User: The target is a tail terminator protein: MSSTFTAGMAFKKALFEAIKAIMAEIADTENVLVAPGMPGSFQPDEIIAVTALEVQQDFATMGNLRTREETLTVTVVFSCLIGGDETQELPAQERAFELLGRVERHVRMVDTTLGGVVRQCLLTGVQTDGQTPEEYLQAGRGVDVTATFTAQNRVRG

The starting nanobody is: QVQLVESGGGLVQAGGSLRLSCAASGFTGSILLMAWYRQAPGKEREWVAAIRAKNDYTRYADSVKGRFTISRDNAKNTVYLQMNSLKPEDTAVYYCNVNEEISVNYMGEYWGQGTQVTVSA

Co-folded model of the target and the binder:
Amino acid sequence: MSSTFTAGMAFKKALFEAIKAIMAEIADTENVLVAPGMPGSFQPDEIIAVTALEVQQDFATMGNLRTREETLTVTVVFSCLIGGDETQELPAQERAFELLGRVERHVRMVDTTLGGVVRQCLLTGVQTDGQTPEEYLQAGRGVDVTATFTAQNRVRG
Amino acid sequence: QVQLVESGGGLVQAGGSLRLSCAASGFTGSILLMAWYRQAPGKEREWVAAIRAKNDYTRYADSVKGRFTISRDNAKNTVYLQMNSLKPEDTAVYYCNVNEEISVNYMGEYWGQGTQVTVSA
């Protein structure tokens, strides 16, 4: 078992690699760009950015005094920008939710431990404005759907 | 250190062709995306074309579809923009842009200095 004080980075890496593998499985999603952050420039594209990691550790309430319970949270942004006018607003939003749904289904139904890196990983939050941000309008229509994937883990002393 | 060196710009008459090159070097990670942007005087920088390093998947702005072709040479980390049937509205400084995955936590984004393309009527 790892001797690190947290599984946080291992969780982020495992989720990042899982998302890459999920997108690569079928032709419909094989060209989705999976990256550790949003590119610095805007273009019509389908992007999944695996970004912020938060690690929260709690004193053991039951059990070994050297053991910590931890909650790990990774923010994943699903960004689909479709060139065109306002008629592309709904299709862009639907596509972002479709990509999120594929990732969520995999985590829930196929590999909730991400290959044993964590005890459990689940989608715990989804947020979007529901409209194209002003800085995107010159390139098209799209939303950033921000998802929170939360994992539970135990750090042993 | 990452460096992007653009070349191939110049003056050309409408209907003519130019080929831009961008040689990229100094990366410590993996190139994800190579792209061309342009900026005309008094206008904001706009995206022109992009290519994925992984599988050469290409995308184009509507204004250049059918006229411009983006390509790359994997062995040399060089991206090209073949510009055919040029119009005066294509006049701009053209910039090479590269996004690199350095690690699960870090992206690198790099821009070239730009190369001027001028299309006369």

Where do they meet?

Model: The site centres on target residues Glu30 to Glu46, mostly loop, and a helix bearing Met9, Lys12 and Phe16. Numbering is sequential along each chain, not an antibody scheme. All structures and binding effects here are computed, and confirming them would take experiments.

User: What do asparagine 99 to valine and methionine 107 to threonine do in the nanobody's CDR3?

Model: Asn99 touches target Pro39, while Met107 lies along target Ala35, Pro36, Gly37 and Pro39. The pair is predicted to impair binding severely, so the start remains the running best. No reliable pose emerges; threonine may be too short to cover the loop, but either replacement could be responsible.

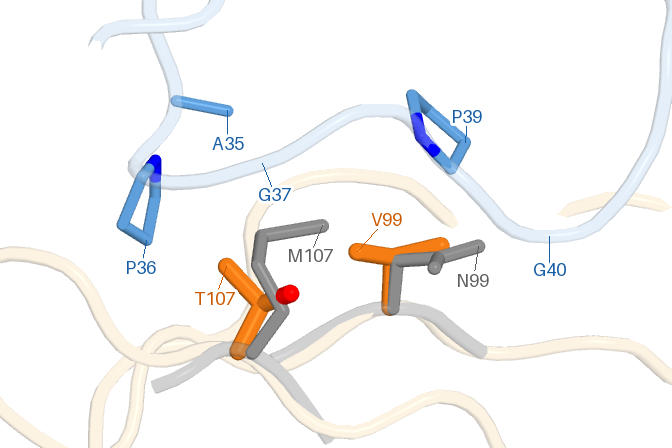
Valine 99 and threonine 107 overlaid on the earlier pose near target Pro36 and Pro39, with old side chains gray, new ones orange and target residues blue. Here and below, any dashes link polar atoms that lie close in one sampled model; the discussion ignores those that don't recur across predictions.

User: And leucine 33 to lysine with asparagine 105 to tyrosine?

Model: Binder Leu33, in CDR1, grazes target Gln43; Asn105, in CDR3, touches target Met9 and hydrogen-bonds to Lys12. This round is also predicted to impair binding greatly. With no dependable pose, contacts cannot explain why.

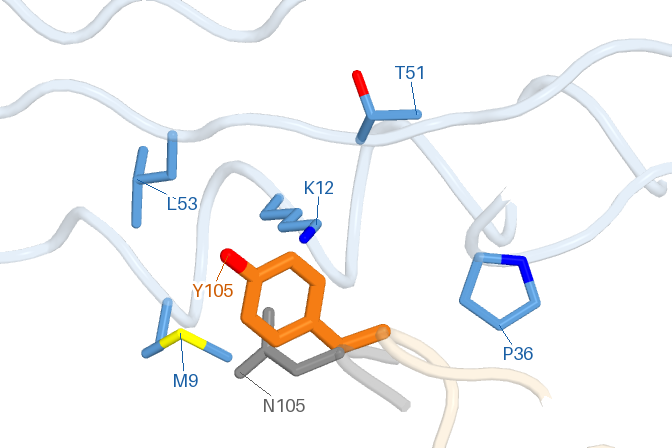
Tyrosine 105 overlaid on the earlier pose near target Met9 and Lys12.

User: What about asparagine 99 to leucine alone?

Model: Asn99 rests against target Pro39. Leucine is predicted to improve binding and joins the running best. It touches the same proline, whose nonpolar ring probably suits a hydrocarbon better than an amide.

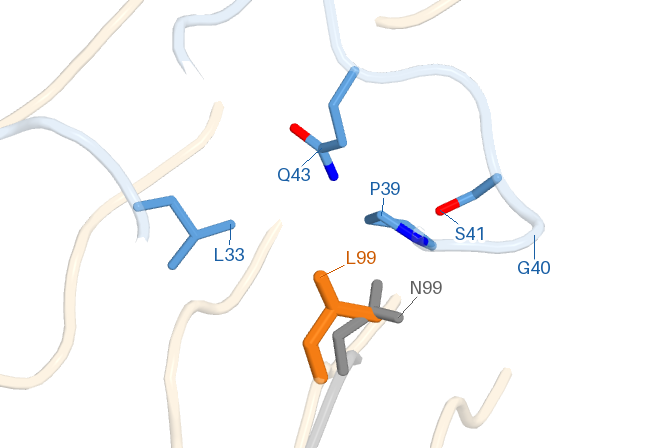
Leucine 99 with target Pro39, Gly40 and Ser41.

User: Tyrosine 106 to phenylalanine with methionine 107 to leucine?

Model: Tyr106 only brushes target Pro36, whereas Met107 covers target Pro36, Gly37 and Pro39. Together the replacements are predicted to improve binding, and both carry forward. Their contacts are unchanged, though binder Trp47 and Arg59 pick up contacts with target Gln43. Neither replacement can be credited alone.

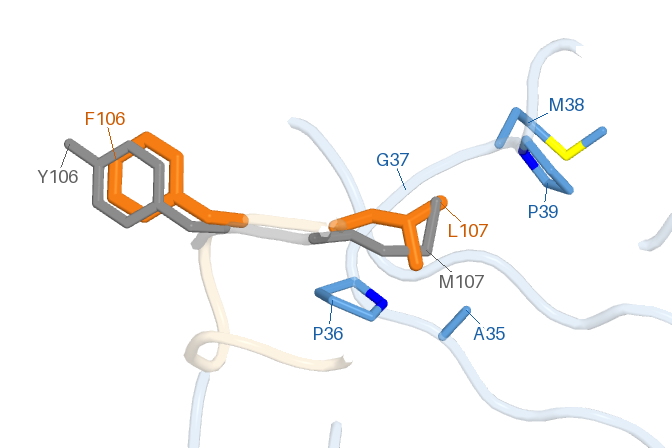
Phenylalanine 106 and leucine 107 with target Ala35 through Pro39.

User: In CDR2, arginine 52 to phenylalanine and asparagine 55 to threonine?

Model: Both original residues hydrogen-bond to target Asn31; Arg52 also touches target Leu33 and forms a salt bridge with Asp45. The change is predicted to impair binding and is dropped. Thr55 keeps its hydrogen bond, but Phe52 merely lies against arginine's former partners, so the lost charge pairing and backbone bond are the likely cost.

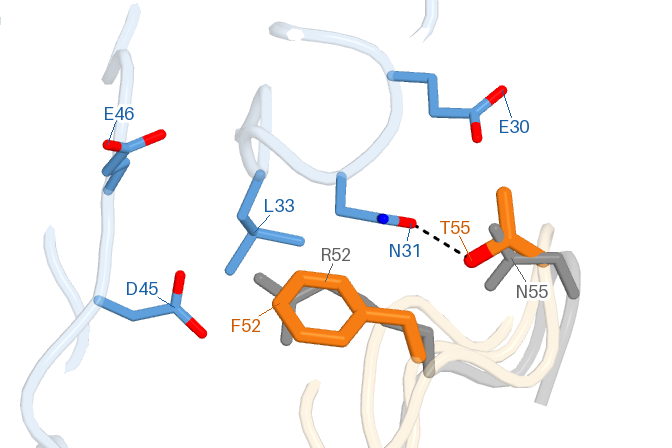
Phenylalanine 52 and threonine 55 with target Asn31, Leu33 and Asp45.

User: How about phenylalanine 106 to valine with glutamate 109 to leucine?

Model: Phe106 skims target Pro36. Glu109, in CDR3, hydrogen-bonds to the backbone of target Gly40 and Ser41, and to the serine's side chain. Binding is predicted to be badly impaired, with no trustworthy pose. Leucine cannot make those bonds, a plausible cause.

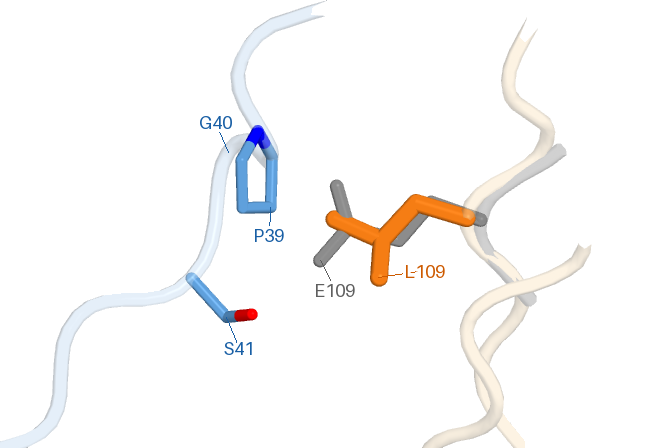
Leucine 109 overlaid on the earlier pose near target Gly40 and Ser41.

User: Leucine 99 to tryptophan and asparagine 105 to leucine?

Model: Leu99 meets target Pro39, and Asn105 meets target Met9 and Lys12. These replacements are predicted to impair binding, so the running best stands. Trp99 additionally reaches target Leu33 and Ile47, but Leu105 loses the hydrogen bond to target Lys12, and binder Tyr37 loses one to target Ser41. Extra packing apparently fails to compensate.

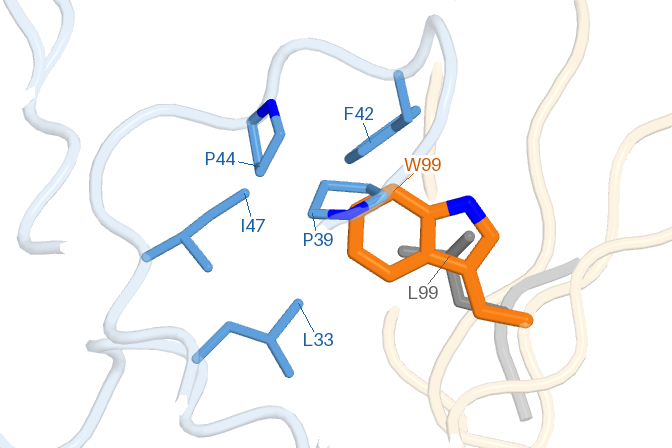
Tryptophan 99 with target Leu33, Pro39 and Ile47.

User: What of tyrosine 57 to leucine with leucine 107 to isoleucine?

Model: Tyr57, in CDR2, leans on target Asn31; Leu107 covers target Pro36, Gly37 and Pro39. The pair is predicted to impair binding sharply, leaving no credible pose. Isoleucine, like threonine earlier, branches near the backbone and may fit this loop poorly, although neither appears alone.

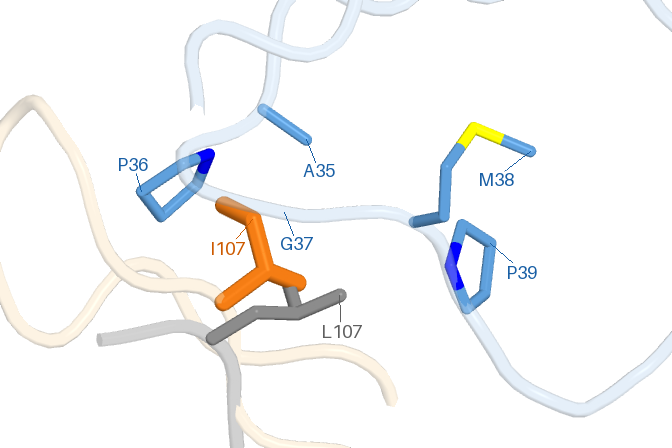
Isoleucine 107 overlaid on the earlier pose near target Ala35 through Pro39.

User: Asparagine 105 to aspartate with leucine 107 to methionine?

Model: Asn105 hydrogen-bonds to target Lys12, and Leu107 lies across target Pro36 and Pro39. Predicted binding is essentially unchanged, and neither is kept. Asp105 forms a salt bridge with that lysine, and Met107 adds target Met38. The new charge pair may only repay the cost of shedding water.

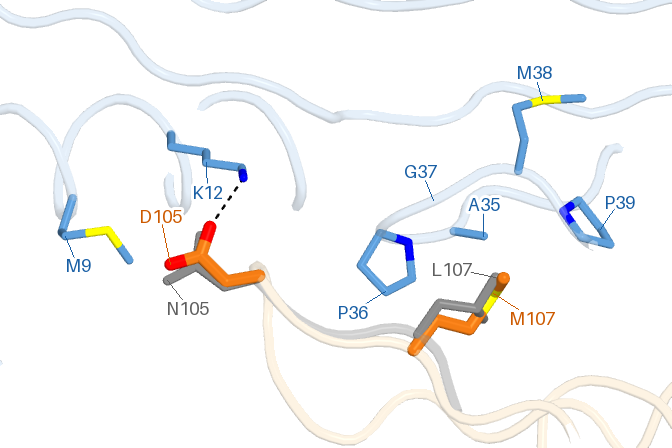
Aspartate 105 and methionine 107 with target Lys12, Pro36 and Met38.

User: Tyrosine 57 to glutamate and glutamate 109 to tyrosine?

Model: Tyr57 contacts target Asn31, while Glu109 holds target Gly40 and Ser41. This round is predicted to impair binding heavily. No pose is reliable, but losing glutamate's hydrogen bonds, tyrosine's packing or both could explain it.

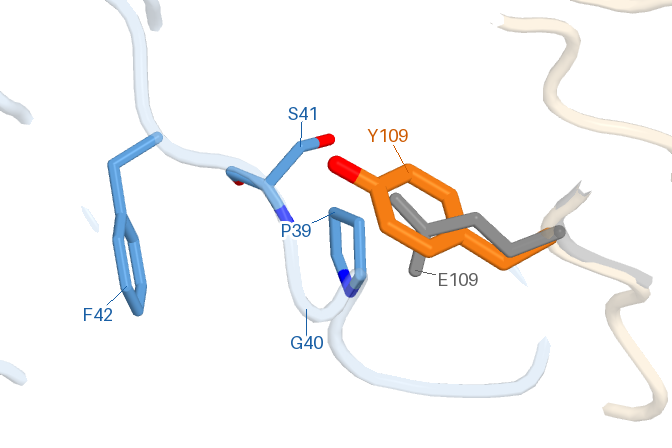
Tyrosine 109 overlaid on the earlier pose near target Pro39 through Phe42.

User: And glutamate 109 to serine by itself?

Model: Besides its hydrogen bonds, Glu109 sits against target Pro39 and Gly40. Serine is predicted to impair binding, so glutamate stays. Ser109 makes no lasting target contact, and binder Arg59 loses hydrogen bonds to target Gln43 and Pro44. Polarity alone seems insufficient without glutamate's reach and charge.

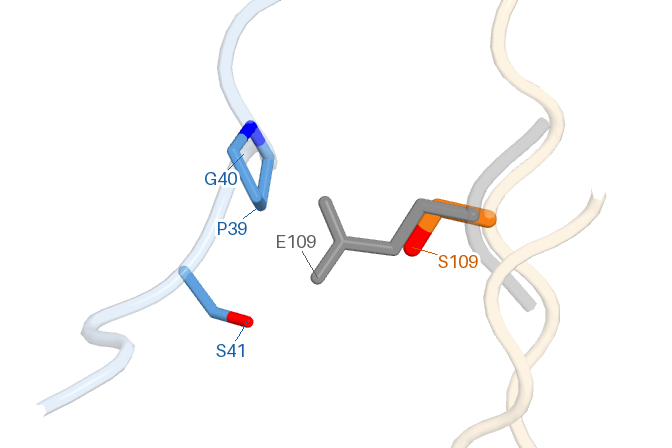
Serine 109 with target Pro39, Gly40 and Ser41.

User: Asparagine 105 to aspartate with phenylalanine 106 to serine?

Model: Asn105 engages target Met9 and Lys12; Phe106 hardly reaches target Pro36. Predicted binding holds level, and the running best stays. Asp105 again pairs with the lysine, while Ser106 remains peripheral, suggesting the ring contributes little.

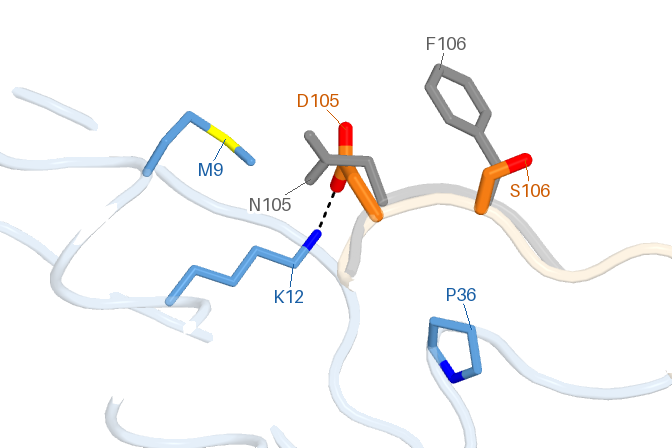
Aspartate 105 and serine 106 with target Met9, Lys12 and Pro36.

User: Leucine 33 to valine with phenylalanine 106 to glutamine?

Model: Binder Leu33 lightly contacts target Leu33, Gln43 and Asp45, as Phe106 does target Pro36. No appreciable change is predicted, and neither carries forward. Val33 settles against target Leu33 and Gln106 stays marginal, so both probably alter little of the interface.

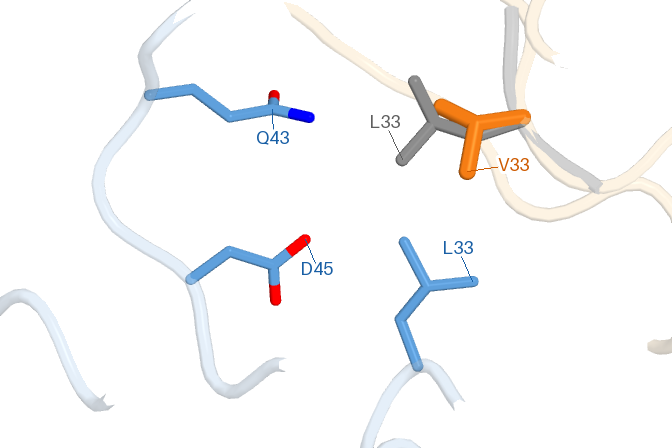
Valine 33 with target Leu33, Gln43 and Asp45.

User: What about leucine 99 to glutamate and phenylalanine 106 to tyrosine?

Model: Leu99 presses on target Pro39, and Phe106 grazes target Pro36. The combination is predicted to impair binding drastically and yields no convincing pose. Earlier designs tolerate Tyr106, so a charge beside the nonpolar Pro39 is the likelier cause.

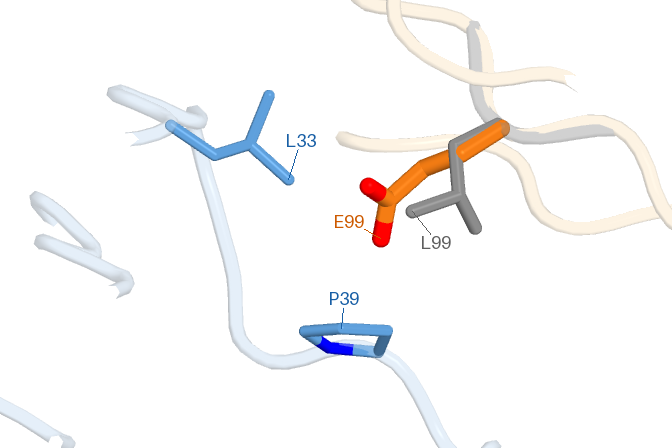
Glutamate 99 overlaid on the earlier pose near target Leu33 and Pro39.

User: Valine 104 to phenylalanine with phenylalanine 106 to methionine?

Model: Val104, in CDR3, touches target Lys12 and Phe16; Phe106 scarcely meets target Pro36. The pair is predicted to improve binding and enters the running best. Phe104 spans target Met9, Lys12, Lys13 and Phe16, while Met106 stays at the edge. Broader coverage of the helix is the likely reason, though the replacements are not separated.

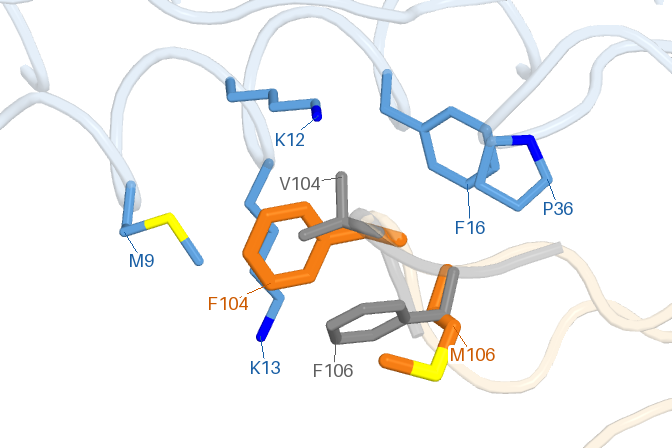
Phenylalanine 104 and methionine 106 with target Met9, Lys12, Lys13, Phe16 and Pro36.

User: Which design is best overall?

Model: The one carrying Leu99, Phe104, Met106 and Leu107, which together are predicted to improve binding greatly over the start: QVQLVESGGGLVQAGGSLRLSCAASGFTGSILLMAWYRQAPGKEREWVAAIRAKNDYTRYADSVKGRFTISRDNAKNTVYLQMNSLKPEDTAVYYCNVLEEISFNMLGEYWGQGTQVTVSA

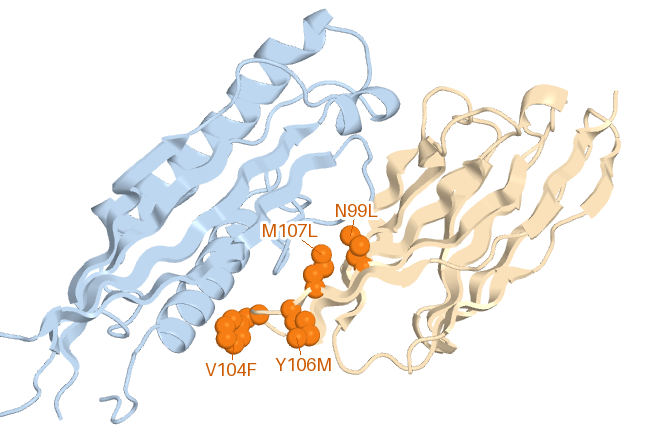
The final complex, target pale blue and binder pale orange, with side chains that differ from the start as orange spheres.

User: What does this target want from a binder?

Model: The predictions favor nonpolar CDR3 side chains of suitable shape: leucine at 99 against target Pro39, leucine or methionine at 107 along the same loop, and probably an aromatic ring at 104 on the helix. They also favor keeping binder Glu109 for target Gly40 and Ser41, Arg52 for target Asp45, and asparagine or aspartate at 105 for target Lys12. Binder Tyr37, Trp47, Arg59 and Glu101 supply further contacts but are never varied, while position 106 accepts diverse side chains.

They disfavor shortening binder Glu109 to serine. Less certainly, since the evidence comes from paired replacements, they argue against negative charge or great bulk at 99, branching near the backbone at 107, and removing the binder's Tyr57.